# Substitutions in a minibinder against Mother of FT and TF 1

The binder covered a largely nonpolar surface of the protein Mother of FT and TF 1 from Lamiales, made up of a long loop near the N-terminus and the neighboring strands and loops, with a few charged side chains among them. All structures and effects on binding described here were computed predictions, not measurements.

Target sequence: MGRVIGDVLDMFVSVAELAVQYDGKEISNGSDVKPSSAAQPPRLRIRGSANNFYTLVMVDPDAPSPSQPTLREWLHWLVIDIPGGGDASEGKEIMPYMGPQPPSGTHRYVFAAFRQNGIMEAVARRPVERSHFNTRRFASENEMAIPAAALFFHSHREQRRSL

Starting binder, 93 residues: QRLPTFEEGREVLKKTKELLKKLGVDATEDDIEKAFTSPAAKQDGNTLTFPIADASGKKIQFKLTFKKDGTFTLTKVDSGETYTSFVPGLLRQ

Structure prediction before any mutation:
Amino acid sequence: MGRVIGDVLDMFVSVAELAVQYDGKEISNGSDVKPSSAAQPPRLRIRGSANNFYTLVMVDPDAPSPSQPTLREWLHWLVIDIPGGGDASEGKEIMPYMGPQPPSGTHRYVFAAFRQNGIMEAVARRPVERSHFNTRRFASENEMAIPAAALFFHSHREQRRSL
Amino acid sequence: QRLPTFEEGREVLKKTKELLKKLGVDATEDDIEKAFTSPAAKQDGNTLTFPIADASGKKIQFKLTFKKDGTFTLTKVDSGETYTSFVPGLLRQ
């Protein structure tokens, strides 16, 4: 299994902070989160300067499986124009939230926040499909190549019942 | 599978400010933060290249290089002049 630095992002300096809650519980970097707990969009706050706007991506680099990630990356969420200090719900949703539904294996779900060069209202080369998304290229094409913050969690297919 | 933390980032900003001063540029941490995420900044693996304006308004190119041992260097691109600093825990295994 690769690392998030390398698979999704290049090395960056974290100048902002992501605070992500699923079901009222704040997740830590590398936490395990059940698909059922992440079925709805998280409360996600970007702690950065109030004068800045941010773009948030959520991607799965391990789709459809970590051993053969032929759909890398799968775009789960894309939100632009999030004000610094604000929540993702205050932004404009470009790709609707899709919760984790890993068919096999343990997948990484990566949030990355990028500082915008002002309010955008739209994106260059708007994604129409979720598969084969390239976070680095998308950020570069929108003049936001360097992440301001990132956080990831793990998720795997839930057992339908206790055995 | 460690990601850079906000706390580490604040230390990198502080130390970069100190090194820039040695290189003749008196920038605030806010100036540096904006430079790190500027559309003029460029990543290449473990390096970050970014412009900062000097006192005359001339944009000077700098390069941060992060190493596995927790050190990083700041290089003034036009002269090659380089300083090294350390942030505990940065990119350690």
């Amino acid at each position: 299994m690769g690392r998030v630095i390398g698979d999704v992002l290049d090395m960056f300096v974290s100048v902002a902070e992501l605070a992500v809650q699923y079901d009222g519980k704040e997740i830590s970097n590398g936490s395990d989160v059940k698909p059922s707990s992440a079925a709805q969009p998280p409360r996600l706050r970007i702690r950065g300067s109030a004068n800045n706007f941010y773009t948030l991506v959520m991607v799965d680099p391990d789709a459809p499986s970590p051993s053969q990630p032929t759909l890398r990356e799968w775009l789960h969420w894309l939100v632009i124009d999030i004000p610094g200090g604000g929540d993702a719900s205050e932004g404009k949703e470009i790709m609707p939230y899709m919760g984790p539904q890993p068919p096999s294996g343990t997948h990484r779900y990566v949030f990355a926040a990028f500082r915008q060069n002002g309010i955008m209202e739209a994106v260059a080369r708007r994604p129409v499909e979720r598969s084969h998304f390239n976070t680095r290229r998308f950020a570069s094409e929108n003049e936001m190549a360097i992440p301001a913050a990132a956080l990831f969690f793990h998720s795997h297919r839930e057992q339908r019942r206790s055995l | 599978q460690r990601l850079p933390t906000f706390e580490e980032g604040r230390e990198v900003l502080k130390k970069t400010k100190e090194l820039l001063k040695k290189l003749g540029v008196d920038a605030t941490e806010d100036d540096i933060e904006k430079a790190f995420t500027s559309p003029a900044a460029k990543q290449d693996g473990n390096t970050l290249t970014f412009p900062i304006a000097d006192a005359s308004g001339k944009k000077i190119q700098f390069k941060l290089t992060f190493k596995k041992d927790g050190t990083f260097t700041l290089t003034k691109v036009d002269s090659g002049e380089t300083y090294t600093s350390f942030v505990p825990g940065l990119l350690r295994q």

The target's loop ran through D10, M11, F12, V13, S14 and V15, leading to E17. Nearby lay R115 and the stretch from I146 to F152. The binder met this surface with its N-terminal tail, two helices, loops and two strands. Each candidate was built on the running best and compared with it.

## 1. L91->E

Our calculations indicated that L91->E was about neutral toward complex formation with the target. Binder L91, in a loop near the C-terminus, had rested on target M11, whereas the glutamate found no steady partner. That contact apparently contributed little. The starting design remained the running best.

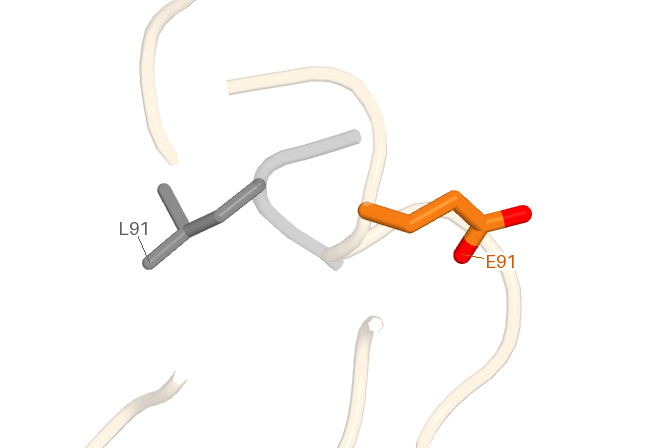
L91->E, with the old binder laid onto the new pose and no target residue close enough to draw; close-ups show old side chains in gray, new ones in orange and target residues in blue. Throughout, dashed lines are the polar contacts of just the one model drawn; only those that persist from model to model count as bonds in the text.

## 2. L3->A

Predicted binding after L3->A was weaker. In the binder's tail, L3 had nestled among target V4, I5, N29, A150, L151 and F152. Alanine touched only F12 and A150. Binder Q1 gained a backbone hydrogen bond with target I5, but other contacts with target F152, V15 and E143 disappeared. A methyl group was probably too small for this mostly hydrophobic patch, and leucine stayed.

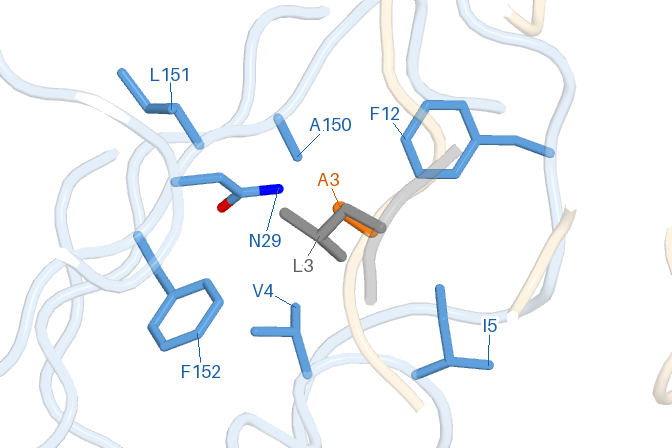
L3->A with target V4, I5, F12, N29, A150, L151 and F152.

## 3. F6->E/G9->A

Edited by F6->E/G9->A, the binder was expected to bind much less strongly. In its first helix, F6 had lain across target V15, A16 and E17, while G9 grazed V13 and S14. The candidate could not be placed reliably on the target, leaving no new contacts to interpret. Trading an aromatic ring for an acid near E17 could have been costly, as could adding a methyl group close to the target loop. Neither substitution was kept.

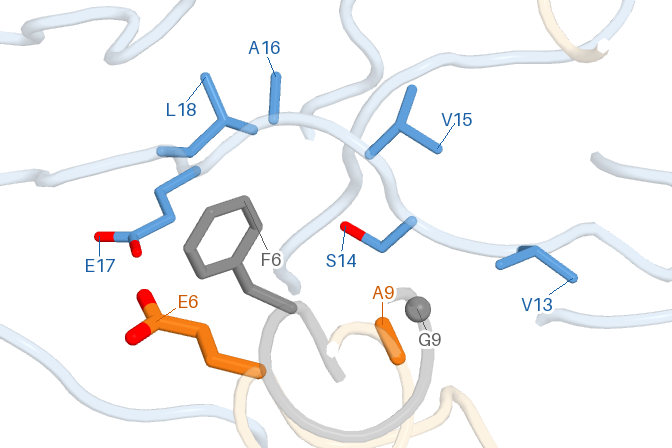
F6->E/G9->A with target V13, S14, V15, A16, E17 and L18.

## 4. E33->K

E33->K seemed to help binding in the predictions. This position in the binder's second helix leaned on target V15 both before and after. Binder F36 now reached V15 too, while binder Q1, L13 and T37 lost packing against target F152, V15 and R115, respectively. Lysine formed no salt bridge, so the contacts offered no clear explanation. Removing a negative charge from this part of the interface may have mattered. The candidate became the running best.

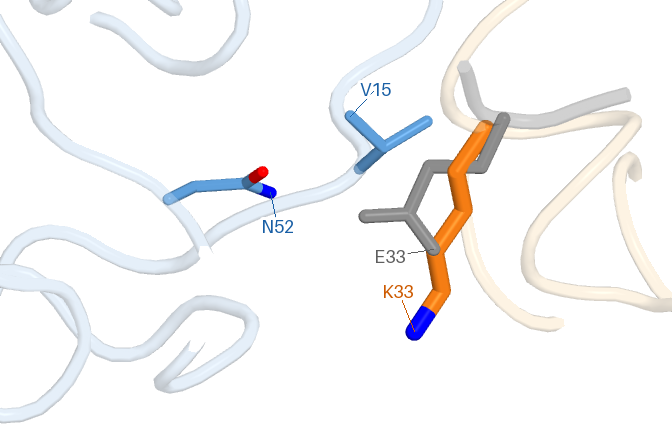
E33->K with target V15 and N52.

## 5. P4->M/R10->Q

The P4->M/R10->Q change helped predicted binding. In the binder's tail, P4 had touched target I5 and F12, and methionine settled against V13 instead. In the first helix, R10 had only brushed target S14, and glutamine brushed S14 and V15. Binder L3 lost contact with target L151. A flexible, nonpolar methionine plausibly suited V13, although its effect could not be separated from that of the glutamine. Both were carried forward.

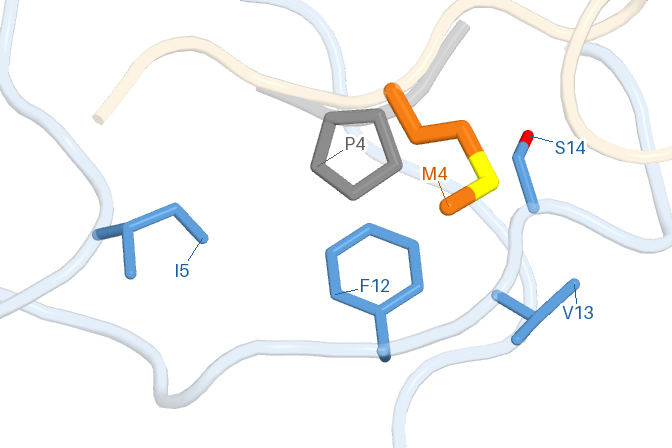
P4->M with target I5, F12, V13 and S14.

## 6. L48->I

Our calculations indicated that L48->I disfavored complex formation. On the binder's first strand, L48 had made only glancing contact with target M11, V13 and I146. Isoleucine pressed against M11 and F12, and binder M4 gained a backbone hydrogen bond to target S14, but binder F36 lost target V15. Branching closer to the backbone may have disturbed the surrounding fit. Leucine was retained.

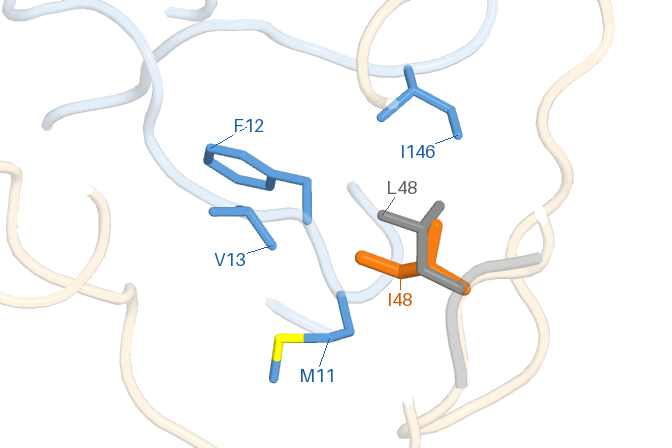
L48->I with target M11, F12, V13 and I146.

## 7. F6->E/Q10->A

Computed binding after F6->E/Q10->A was far weaker. Where binder F6 had covered target V15, A16 and E17, glutamate touched only E17, bringing like charges together. Alanine at binder position 10 kept a faint contact with target S14 but none with V15. Binder E7 no longer sat close to target E17, and binder L3 gained target F152. Lost nonpolar packing and repulsion at position 6 were the likeliest causes, though neither substitution was tested alone. The running best was unchanged.

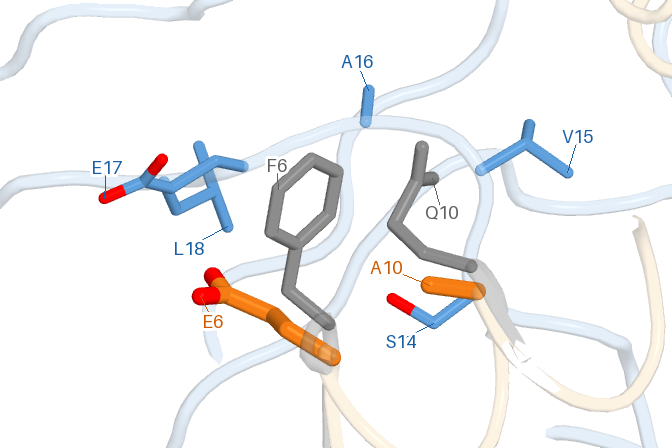
F6->E/Q10->A with target S14, V15, A16, E17 and L18.

## 8. L3->E/L13->F

With L3->E/L13->F, the binder was expected to hold the target much less strongly. Binder L3 had been lying against target I5, F12 and A150. Glutamate contacted V4, I5, F12 and F152 and hydrogen-bonded to N29. In the binder's first helix, L13 had lacked a steady partner, while phenylalanine reached target V13 and V15. The hydrogen bond from binder M4 to target S14 also appeared.

These added contacts did not account for the decline. Placing a carboxylate among nonpolar groups may have cost more than the hydrogen bonds returned, or the new ring may have crowded the interface. Both substitutions were dropped.

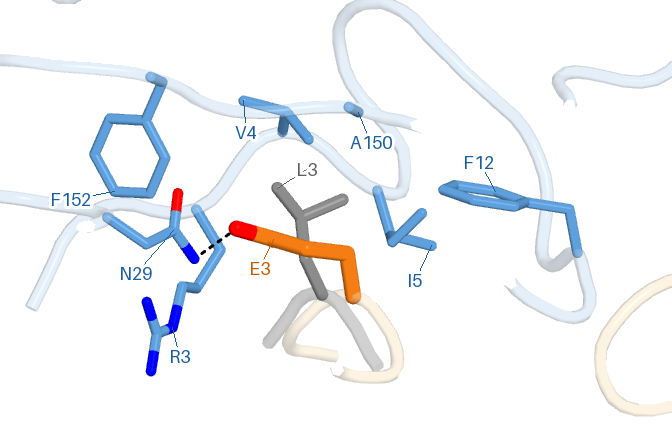
L3->E with target R3, V4, I5, F12, N29, A150 and F152.

## 9. L48->F

L48->F appeared to hurt modelled binding. Binder L48's light contacts with target M11, V13 and I146 gave way to firmer packing on I146 alone, again with the hydrogen bond from binder M4 to target S14. Since isoleucine had also fared worse, this strand position seemed to depend on leucine's shape as well as its hydrophobicity. Leucine stayed.

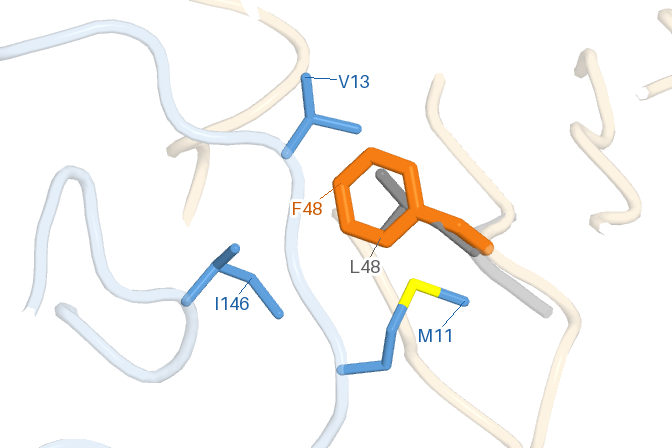
L48->F with target M11, V13 and I146.

## 10. M4->Y

The M4->Y change greatly weakened predicted binding. Binder M4 had packed against target V13, but tyrosine lost that contact and merely skimmed F12 and S14. The rigid ring probably could not follow the path of the flexible methionine. The result supported a role for position 4, and methionine was kept.

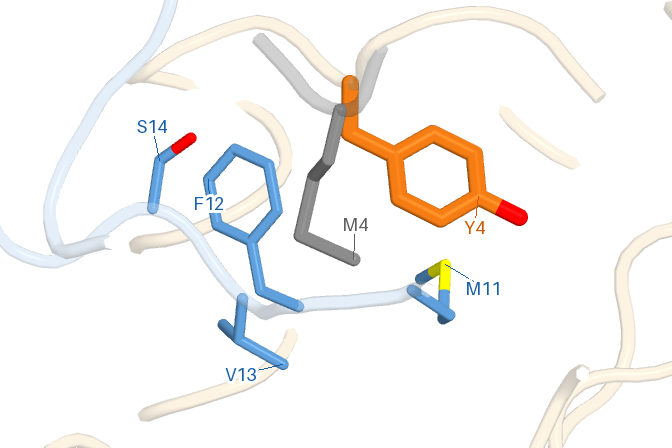
M4->Y with target M11, F12, V13 and S14.

## 11. F66->W

Our calculations indicated that F66->W worked against complex formation. From the binder's second strand, F66 had bridged target M11 and V13, whereas tryptophan held only M11. Binder M4 gained its hydrogen bond to target S14 and binder P39 touched target N117, without making up the difference. The larger ring seemed a poorer fit between the two nonpolar side chains, and it was not adopted.

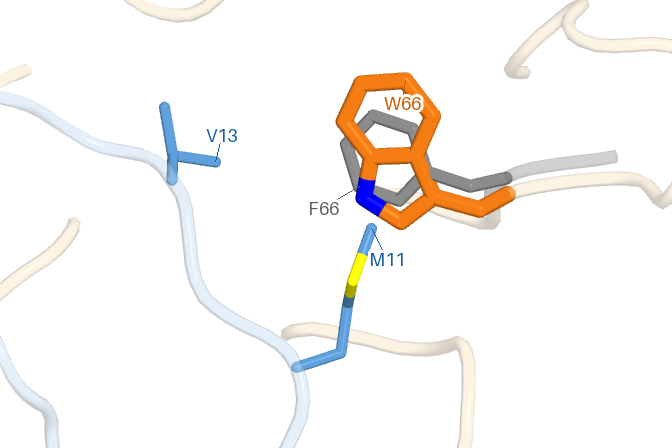
F66->W with target M11 and V13.

## 12. Q43->Y

Predicted binding after Q43->Y was weaker. Q43, in a binder loop, had hydrogen-bonded to the backbone of target D10 and M11 and packed against D10 and I146. Tyrosine lay against M11, F12 and I146 and bonded to the backbone of V13 instead. Binder L3 gained target F152, and binder M4 again bonded to target S14. An amide engaging the backbone around M11 was apparently worth more than the extra aromatic packing. The running best kept its glutamine.

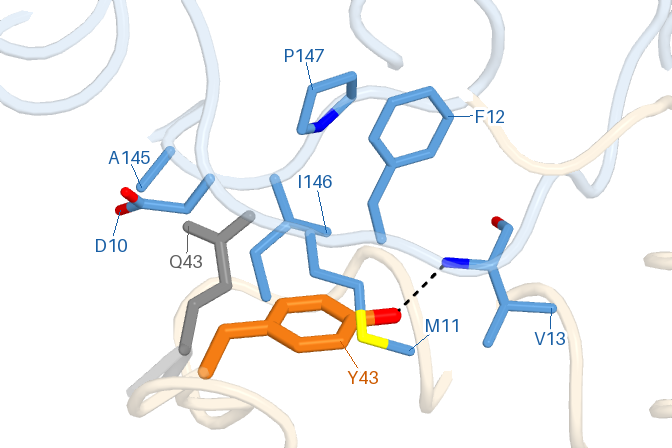
Q43->Y with target D10, M11, F12, V13, A145, I146 and P147.

## 13. F36->Y/Q43->N

Edited by F36->Y/Q43->N, the binder was expected to bind more strongly. In its second helix, Y36 covered target V13 and V15 as F36 had. The shorter amide of binder N43 kept the hydrogen bond to the backbone of target M11, lost the one to D10, and packed against D10, M11 and I146. Binder L3 regained target L151, and binder L48 settled onto target I146. The pair may have allowed a closer fit, though the credit could not be divided. This candidate became the running best.

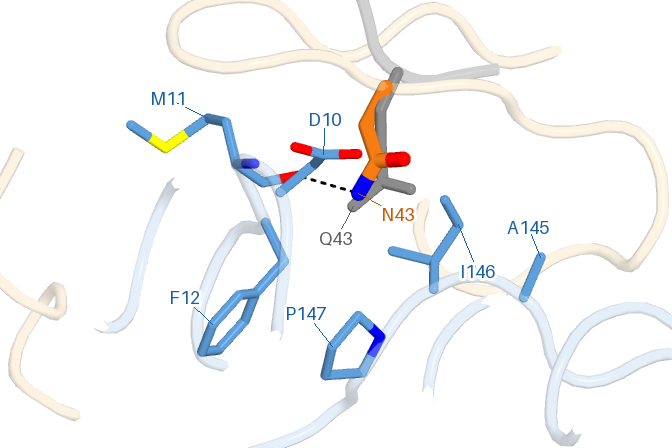
Q43->N with target D10, M11, F12, A145, I146 and P147.

## 14. K33->I

K33->I seemed to matter little for computed binding. Isoleucine leaned on target V15 just as binder K33 had, and binder M4 added contact with target S14. A positive charge thus appeared unnecessary, suggesting that the earlier gain had come from removing glutamate. Lysine remained in the running best.

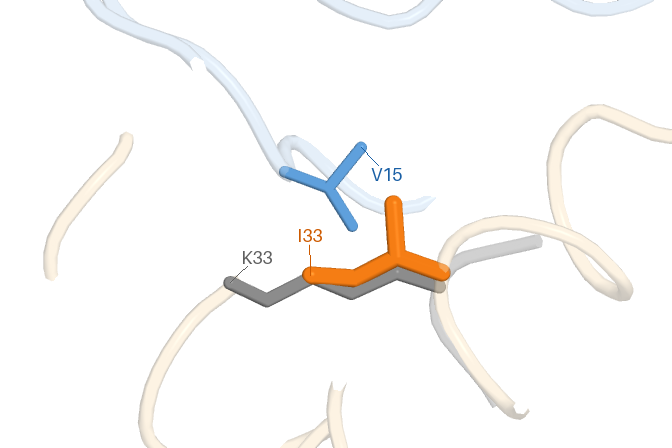
K33->I with target V15.

## 15. F6->L/N43->W

The F6->L/N43->W change hurt predicted binding severely. It replaced both the binder ring lying over target V15, A16 and E17 and the binder amide bonded to the backbone of target M11. No dependable pose emerged. Leucine may have covered too little surface, or tryptophan may have been too bulky for the loop site. Neither was carried forward.

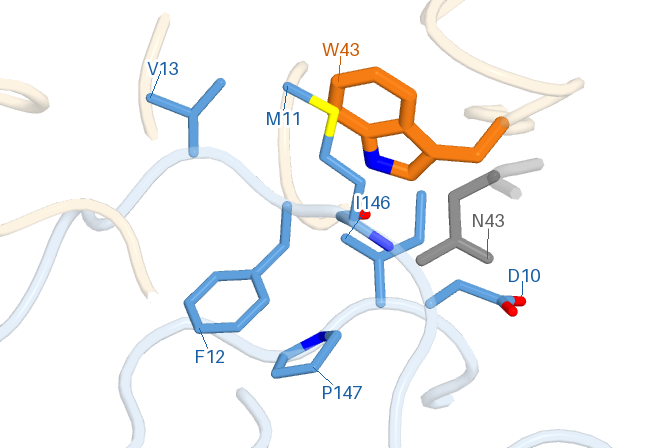
N43->W with target D10, M11, F12, V13, I146 and P147.

## The resulting design

The best design was candidate 13, carrying P4->M/R10->Q/E33->K/F36->Y/Q43->N. It was predicted to bind far better than the starting binder, with a confidently modelled interface.

Final sequence: QRLMTFEEGQEVLKKTKELLKKLGVDATEDDIKKAYTSPAAKNDGNTLTFPIADASGKKIQFKLTFKKDGTFTLTKVDSGETYTSFVPGLLRQ

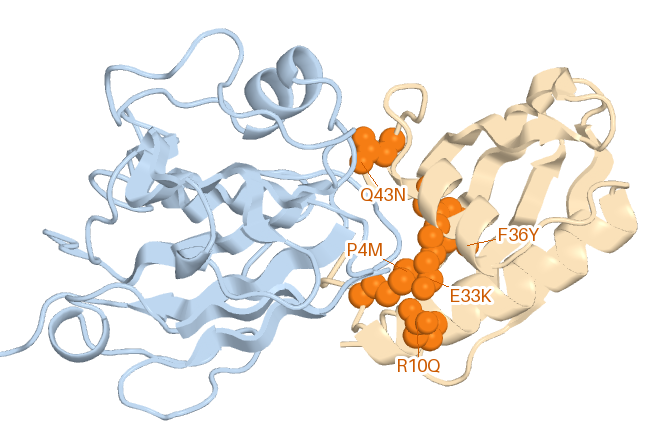
The final complex, with the target in pale blue, the binder in pale orange and side chains that differ from the start as orange spheres.

## What this target wanted from a binder

The predictions favored closely fitted nonpolar side chains along the target's M11 to V15 loop: a flexible methionine at binder position 4 against V13, phenylalanine at 66 across M11 and V13, and an aromatic ring at 36 over V13 and V15. They also favored leucine at 3 in the patch around target I5 and A150, and leucine at 48 beside target I146. Phenylalanine at 6 appeared important, although it was only ever replaced alongside another substitution.

Among polar contacts, the predictions favored an amide at binder position 43, bonded to the backbone of target M11. Binder K34 and T37 also hydrogen-bonded to target R115, but were never varied. Position 33 accepted lysine or isoleucine, and the leucine at 91 seemed dispensable.

The predictions disfavored glutamate at binder position 33 and, in paired substitutions, at 3 and 6. They also disfavored alanine at 3, isoleucine at 48, and bulkier aromatics at 4, 43, 48 and 66. Several such candidates gained contacts yet fared worse, so matching the shape and polarity of each site seemed to count for more than touching more of the target.